Engineer: The target is a STAS domain-containing protein from bacterium ADurb.Bin236, possibly a single domain of it: MRDLKVEAKQADNGIELQLVGELIFSDTKQFMTDIPIRVRDKGPCVILNLDKLKFIDSAGLGSILYVSEALRMQCQSLRIINANNIIKNLLSKIKGVGTFILED

The starting nanobody, numbered sequentially along the chain: EVQLVESGGGLVQTGGSLRLSCTASGSLSDFVYMGWYRQVPGTQYELVAGITSDGLTLYEDSVKGRFTISRDNAKNTLYLQMNSLKPEDTGMYYCAGLNAVTISVSWGQGTQVTVSS

Computed backbone of the complex, before any changes:
């Protein structure tokens, strides 16, 4: 059962993906395999917009780290925007290992 | 706090092999993402190989086909099998991971790998 929807739109110099719902254990394997493929030829800047993401668990946090490195290996940057305060705090705890940019 | 300790580094000739080990003071199964990192001279650390708790792996292009990451939860150990070593593989190798219980990142202190011509 997927609780996560990923909606794409064109952005300047890249692609923006809006995450809707929750990024949790049941979603992470598909998220990690699908996102790098989906964005691979869409420009150098990948944005994850979390304004509609309600929850992320530890597996979800791990999947963000995985995707950030997969995108770096595709010569793409990962920028995360609009996380709520709880999610932003969790992402800040893991920022030192990943290659993503976390915005307020 | 969970500590990670690397071992298995050393001096080896070009074309040789080494197996790095990373042992966790807590349960390795608590880590949802782990990786081996090496320091590129004059720059930041770079991921060499990564593995998720689901077994999905990543490899830097320069090591793909030569290095294999694996984890053995029963032995509480993460491994990096390094084959066909080249002088450019020389560096300090670190184990790191995201602990799902503490929601924190742990790093080891590193193990030196030196590949002679």
């Amino acid at each position: 059962m997927r609780d996560l929807k990923v909606e794409a739109k064109q952005a300047d110099n890249g692609i923006e993906l809006q995450l809707v719902g929750e990024l949790i254990f049941s979603d992470t394997k598909q998220f990690m395999t699908d996102i790098p493929i989906r964005v691979r030829d869409k420009g150098p800047c990948v944005i994850l917009n979390l304004d509609k993401l309600k929850f992320i668990d530890s597996a979800g946090l791990g999947s963000i780290l995985y995707v950030s490195e997969a995108l770096r290996m595709q010569c793409q940057s990962l920028r995360i925007i609009n996380a709520n305060n709880i999610i932003k705090n969790l992402l800040s705890k893991i920022k030192g290992v990943g290659t993503f940019i976390l915005e307020d | 706090e969970v500590q990670l300790v690397e071992s298995g580094g050393g001096l080896v000739q070009t074309g040789g092999s080494l197996r790095l080990s990373c042992t966790a003071s807590g349960s390795l199964s608590d880590f949802v993402y782990m990786g081996w990192y090496r320091q590129v001279p004059g720059t930041q650390y770079e991921l060499v190989a990564g593995i998720t708790s689901d077994g999905l792996t990543l490899y830097e292009d320069s090591v793909k086909g030569r290095f294999t990451i694996s984890r053995d939860n029963a032995k509480n150990t993460l491994y990096l099998q390094m084959n066909s070593l080249k002088p450019e593989d020389t560096g300090m190798y670190y184990c790191a991971g995201l602990n799902a219980v503490t929601i924190s990142v742990s790093w080891g202190q590193g193990t030196q790998v030196t590949v002679s011509s």

Analyst: Every structure and effect discussed here is computed, not measured.

Engineer: The binder's Tyr59, in CDR2, grazes the target's Met73. How would Y59L change the interaction?

Analyst: It is predicted to strengthen it, making this the best design so far. Leucine also only grazes Met73, so that contact doesn't explain the gain.

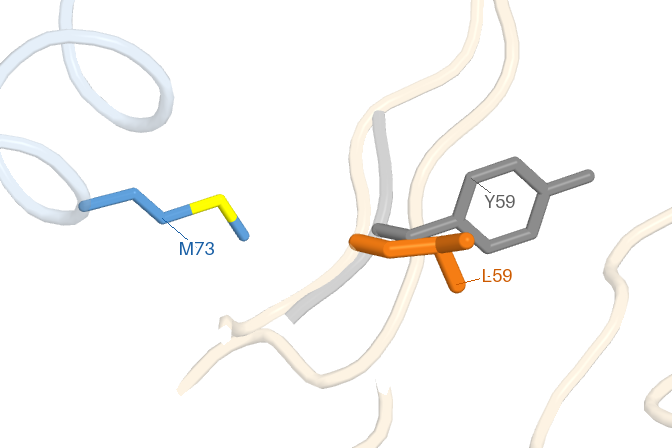
Y59L beside the target's Met73, with the old side chain gray, the new one orange and target residues blue. Throughout, dashed lines are the polar contacts of just the one model drawn; only those that persist from model to model count as bonds in the text.

Engineer: Thr52 in CDR2 rests against the target's Met32 and Tyr66. Is T52V tolerated without loss of affinity?

Analyst: Yes, predicted affinity is about unchanged, and Thr52 stays. Valine keeps both contacts, and the binder's Tyr33 picks up the target's Val97. The two side chains are similarly shaped, so the hydroxyl seems dispensable.

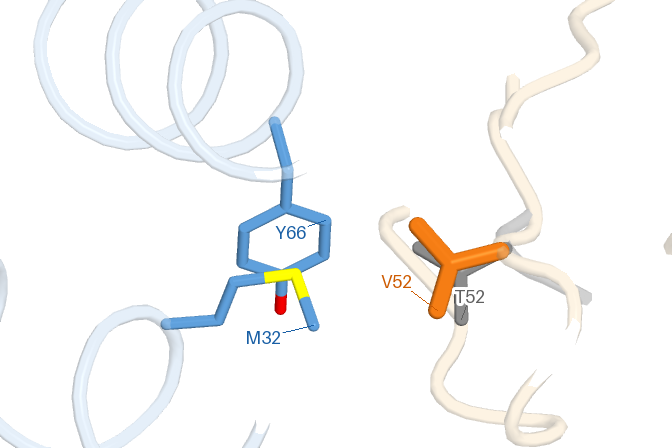
T52V with the target's Met32 and Tyr66.

Engineer: Our new Leu59 brushes the target's Met73. Does L59W favour or disfavour binding?

Analyst: It disfavours predicted binding. Tryptophan gets no better hold on Met73, while the binder loses Tyr37's hydrogen bond to the target's Val97 backbone and Ile103's contact with the target's Ser58. Large rings may fit poorly here.

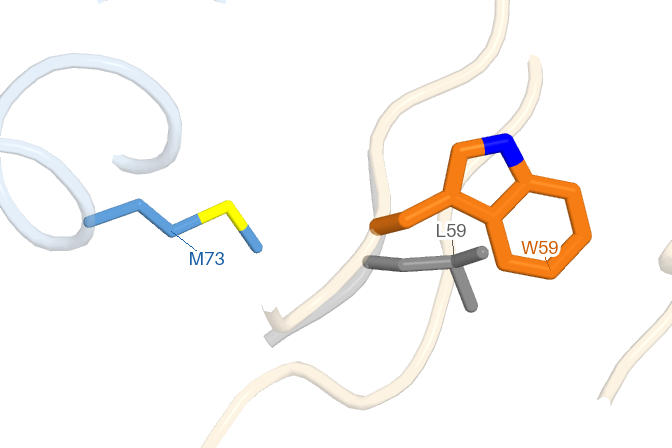
L59W beside the target's Met73.

Engineer: Ala100 in CDR3 just reaches the target's Ser58. Does A100K raise, lower or preserve binding?

Analyst: It lowers predicted binding. Lysine still only skims Ser58, and although the binder's Val32 settles against that serine, its Tyr37 hydrogen bond disappears. A long, charged side chain may disturb the loop.

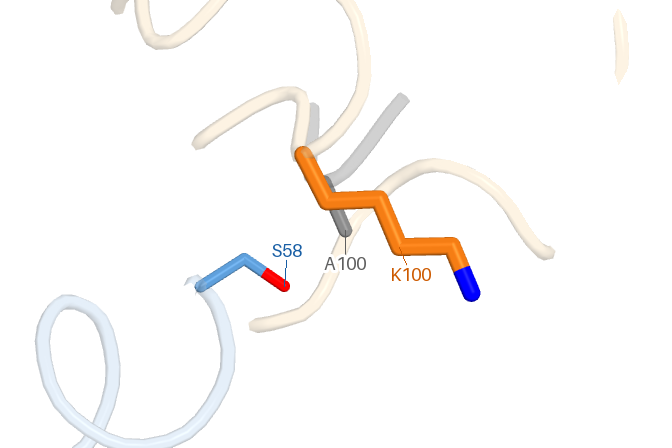
A100K near the target's Ser58.

Engineer: Tyr33 in CDR1 lies against the target's Leu65 and Tyr66. Does Y33D outperform the best design so far?

Analyst: No, it is predicted to fall far behind, with no reliable binding pose. Aspartate probably pays heavily for placing a charge against hydrophobic helix residues.

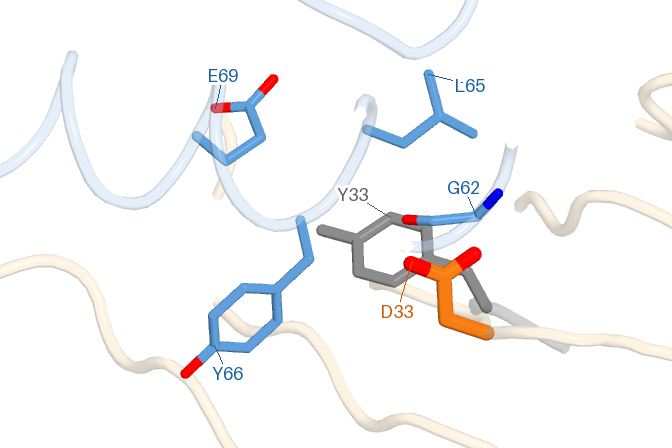
Y33D laid onto the earlier design's pose, with the target's Gly62, Leu65, Tyr66 and Glu69.

Engineer: For that same tyrosine against Leu65 and Tyr66, is Y33Q beneficial, detrimental or neutral?

Analyst: Strongly detrimental in the prediction, again without a dependable pose. Glutamine is uncharged, so losing the ring probably matters in itself.

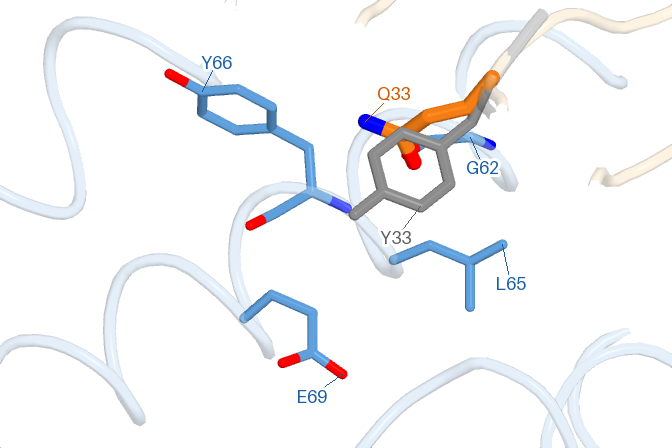
Y33Q laid onto the earlier design's pose, with the target's Gly62, Leu65, Tyr66 and Glu69.

Engineer: Back to Thr52, which contacts the target's Met32 and Tyr66. What would T52L do to the interaction?

Analyst: It is expected to weaken it greatly, and no convincing pose emerges. Since valine is tolerated, leucine's extra length is a likelier problem than its hydrophobicity.

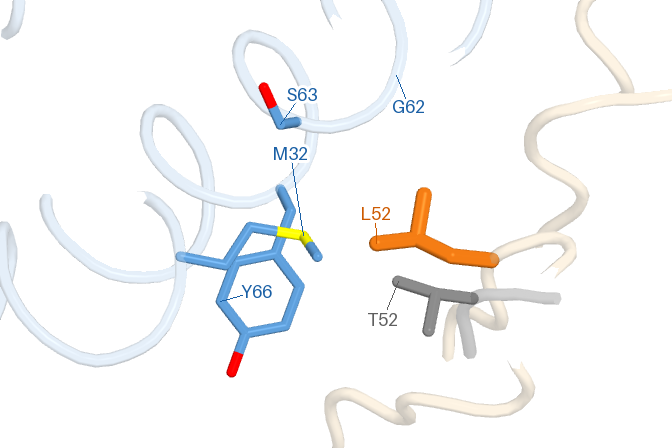
T52L with the target's Met32, Gly62, Ser63 and Tyr66.

Engineer: Ala96 in CDR3 lightly touches the target's Val97. Does affinity survive A96I?

Analyst: No, predicted affinity drops. Isoleucine does pack against Val97, the binder's Val32 and Ile103 gain contacts, and its Tyr37 trades the Val97 hydrogen bond for one to the target's Glu69. But the binder's Trp107 leaves Val97, and its Tyr33 leaves the target's Tyr66. The added bulk seems to displace useful neighbours.

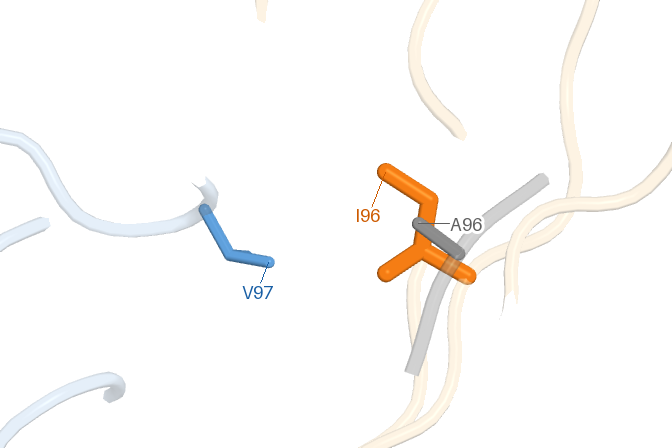
A96I beside the target's Val97.

Engineer: Leu58 in CDR2 nestles among the target's Tyr66, Glu69, Ala70 and Met73. Does L58I help or hinder binding?

Analyst: It hinders predicted binding. Isoleucine keeps those partners and the binder's Glu60 reaches Met73, but its Tyr37 hydrogen bond is lost. Branching nearer the backbone may seat the binder differently.

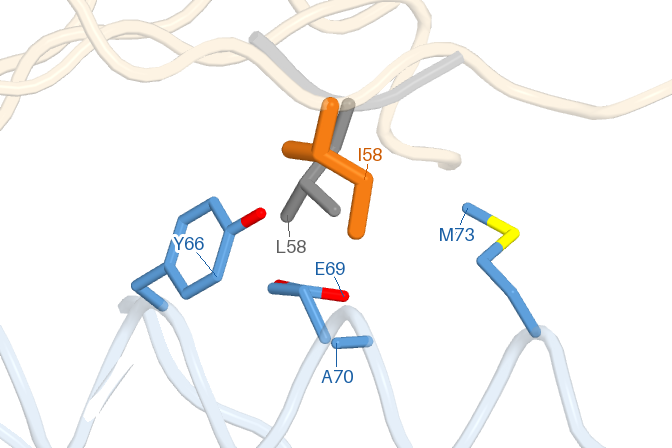
L58I among the target's Tyr66, Glu69, Ala70 and Met73.

Engineer: Ala100 again, at the edge of the target's Ser58. Is binding raised, lowered or preserved by A100G?

Analyst: Raised, by the prediction, so A100G joins Y59L in the best design so far. Glycine hardly contacts Ser58, but the binder's Val32 now does, and its Ile103 reaches the target's Leu61. Glycine's small size or backbone freedom may let CDR3 settle closer.

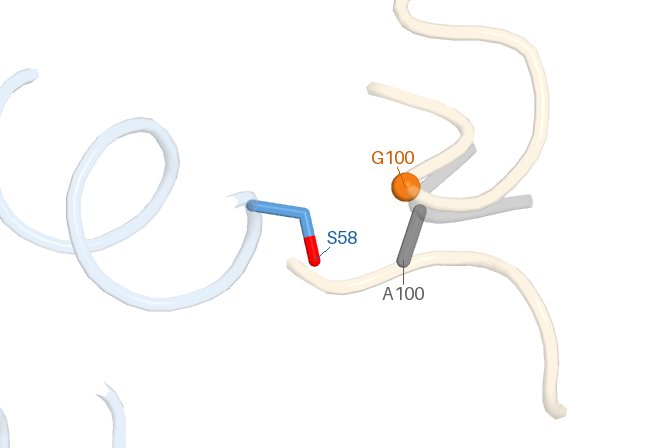
A100G near the target's Ser58.

Engineer: Leu56 in CDR2 now leans on the target's Lys29, Met32 and Tyr66. Does L56I beat the best design so far?

Analyst: No, its predicted binding is far weaker. Isoleucine keeps Lys29 and Tyr66 but misses Met32, although the binder's Asp54 meets the target's Phe25. The isomers are equally large, which points to shape.

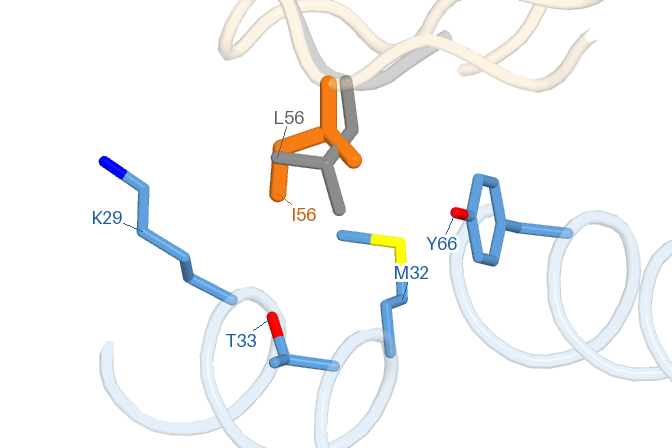
L56I with the target's Lys29, Met32, Thr33 and Tyr66.

Engineer: With Leu56 spanning Lys29, Met32 and Tyr66, how would you label L56N?

Analyst: Highly detrimental, as modelled. Asparagine retains only Met32. It branches like leucine, but its polar amide probably suits this largely nonpolar patch poorly.

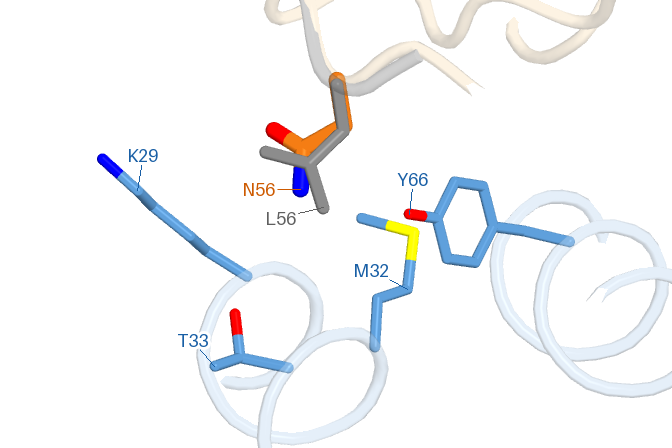
L56N with the target's Lys29, Met32, Thr33 and Tyr66.

Engineer: How would L56G, removing the side chain that touches those residues, affect the interaction?

Analyst: It is predicted to weaken it sharply. Glycine makes no lasting target contact. The binder's Thr57 backbone hydrogen-bonds to the target's Tyr66, and its Glu60 meets the target's Met73, but these apparently cannot replace leucine's packing.

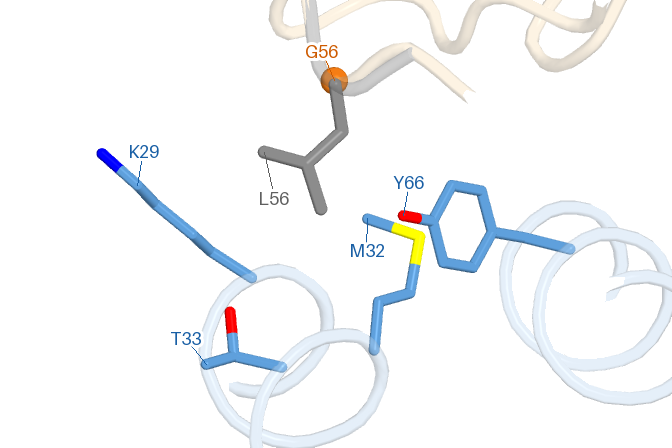
L56G with the target's Lys29, Met32, Thr33 and Tyr66.

Engineer: Val32 in CDR1 sits against the target's Ser58. Can the binder take V32Q without losing affinity?

Analyst: No, some predicted affinity is lost. Glutamine touches both Ser58 and the target's Ala59, so the contacts don't explain the decline. Confining a flexible, polar side chain may carry a cost.

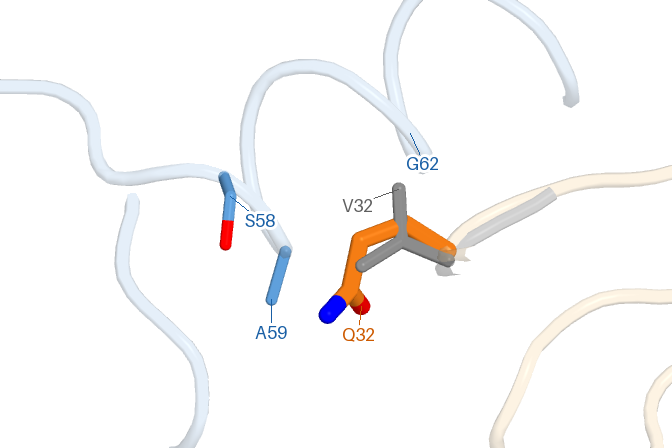
V32Q with the target's Ser58, Ala59 and Gly62.

Engineer: Ile103 in CDR3 covers the target's Ser58 and Leu61. Is I103D favourable or unfavourable for binding?

Analyst: Very unfavourable in the prediction. Aspartate hydrogen-bonds to Ser58 but gives up Leu61. The binder's Val32 gains the target's Ala59, while its Leu47 loses the target's Met73. The hydrogen bond probably cannot repay lost hydrophobic packing and a partly buried charge.

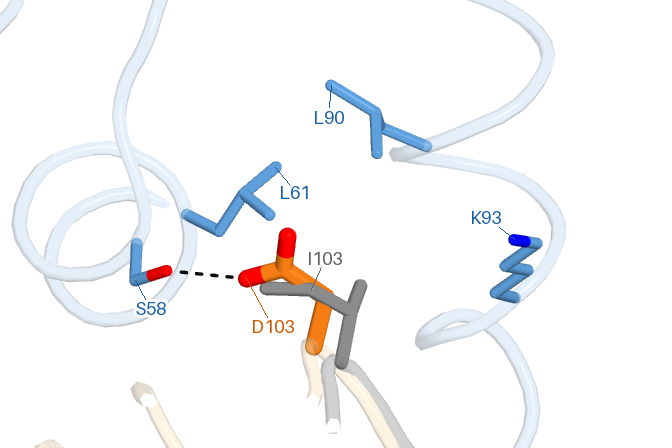
I103D with the target's Ser58, Leu61, Leu90 and Lys93.

Engineer: Our Gly100 makes only glancing contact with the target's Ser58. Does G100R raise, lower or preserve binding?

Analyst: It lowers predicted binding greatly. Arginine gains no real grip on Ser58, and the binder's Tyr37 hydrogen bond goes, as with lysine. This loop position seems to prefer minimal bulk.

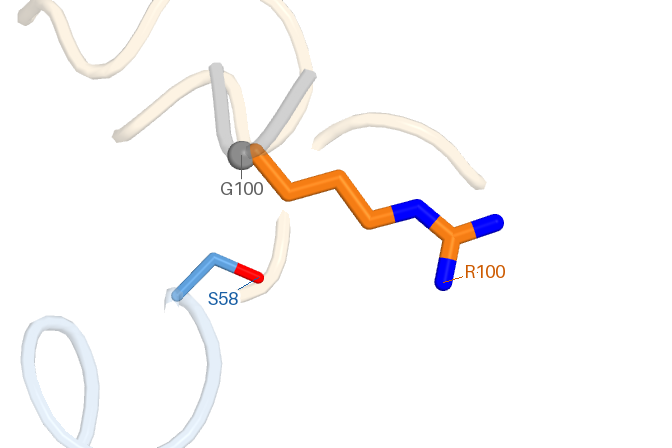
G100R near the target's Ser58.

Engineer: Returning to Leu58, against the target's Tyr66, Glu69, Ala70 and Met73, does L58Y outperform the best design so far?

Analyst: No, it is predicted to do far worse, and no pose can be trusted. The ring may be too large for a site sensitive even to leucine's isomer.

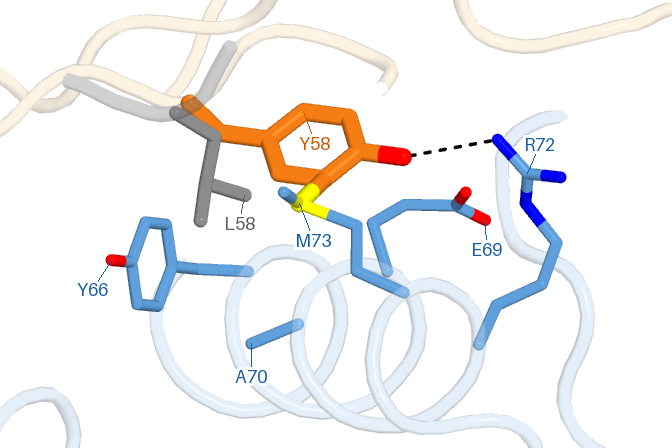
L58Y with the target's Tyr66, Glu69, Ala70, Arg72 and Met73.

Engineer: Tyr33 still lies on the target's Leu65 and Tyr66. Is Y33L beneficial, detrimental or neutral?

Analyst: Severely detrimental to predicted binding. Leucine touches both, but the binder shifts and its Val32 leaves the target's Ser58. Together with aspartate and glutamine, this suggests that the broad, flat ring helps set the pose.

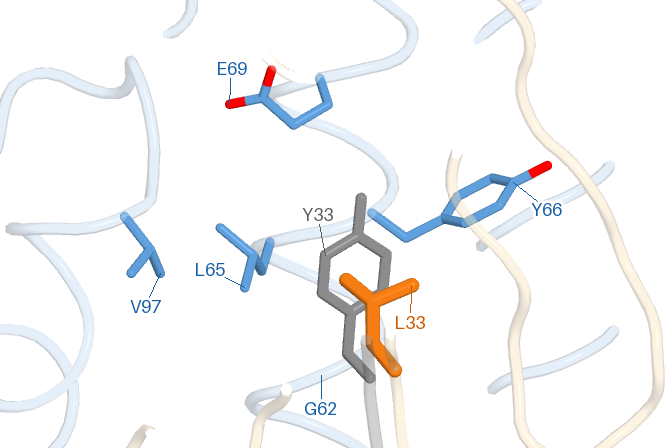
Y33L with the target's Gly62, Leu65, Tyr66, Glu69 and Val97.

Engineer: Thr57 in CDR2 scarcely touches the target's Tyr66. How would T57G change the interaction?

Analyst: It is expected to weaken it. Glycine's contact with Tyr66 is similarly faint, so the contacts offer no explanation. It might loosen the backbone between the binder's Leu56 and Leu58.

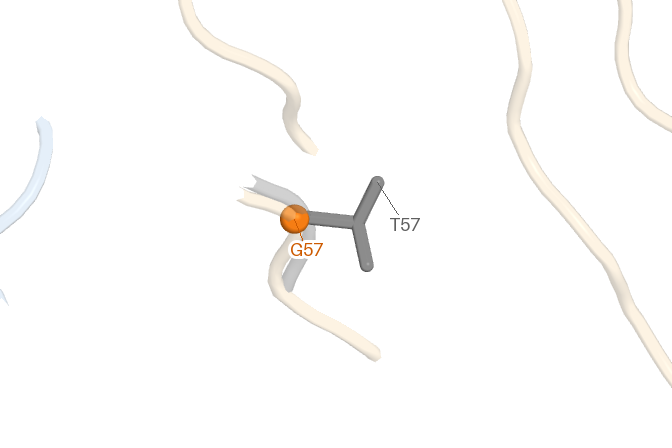
T57G, with no target residue close enough to be drawn.

Engineer: Which design comes out best overall?

Analyst: Y59L/A100G, predicted to bind far better than the start, with moderate confidence in its modelled interface: EVQLVESGGGLVQTGGSLRLSCTASGSLSDFVYMGWYRQVPGTQYELVAGITSDGLTLLEDSVKGRFTISRDNAKNTLYLQMNSLKPEDTGMYYCAGLNGVTISVSWGQGTQVTVSS

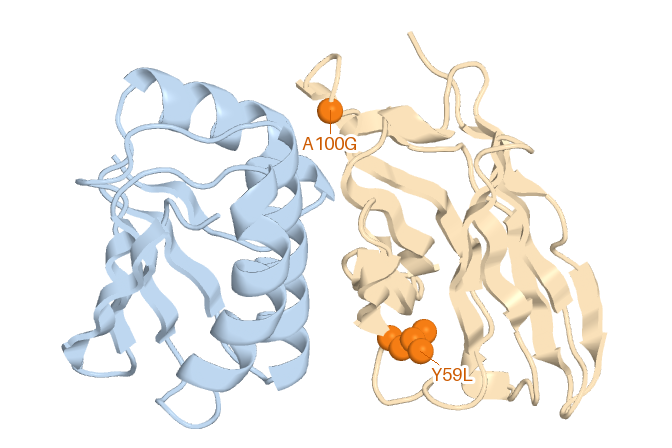
The final complex, with the target pale blue, the binder pale orange and the side chains that differ from the start as orange spheres.

Engineer: What does this target want from a binder?

Analyst: The predictions favour closely fitted, mostly hydrophobic side chains against its helices. Around the target's Tyr66, they favour tyrosine at binder position 33, leucines at 56 and 58, and a compact threonine or valine at 52. Near the target's Ser58, they favour the binder's Val32 and Ile103 over the polar replacements tried.

The binder's Leu47, Leu98 and Val105 add packing, its Tyr37 hydrogen-bonds to the target's Val97 backbone, and its Glu60 forms a salt bridge with the target's Arg72, though no step mutates these.

At the margins, the predictions favour leucine at binder position 59, glycine at 100, and keeping Thr57 and Ala96. They argue against extra bulk at 52, 58, 96 or 100, polar groups on the hydrophobic patches, and assuming that isoleucine can stand in for leucine.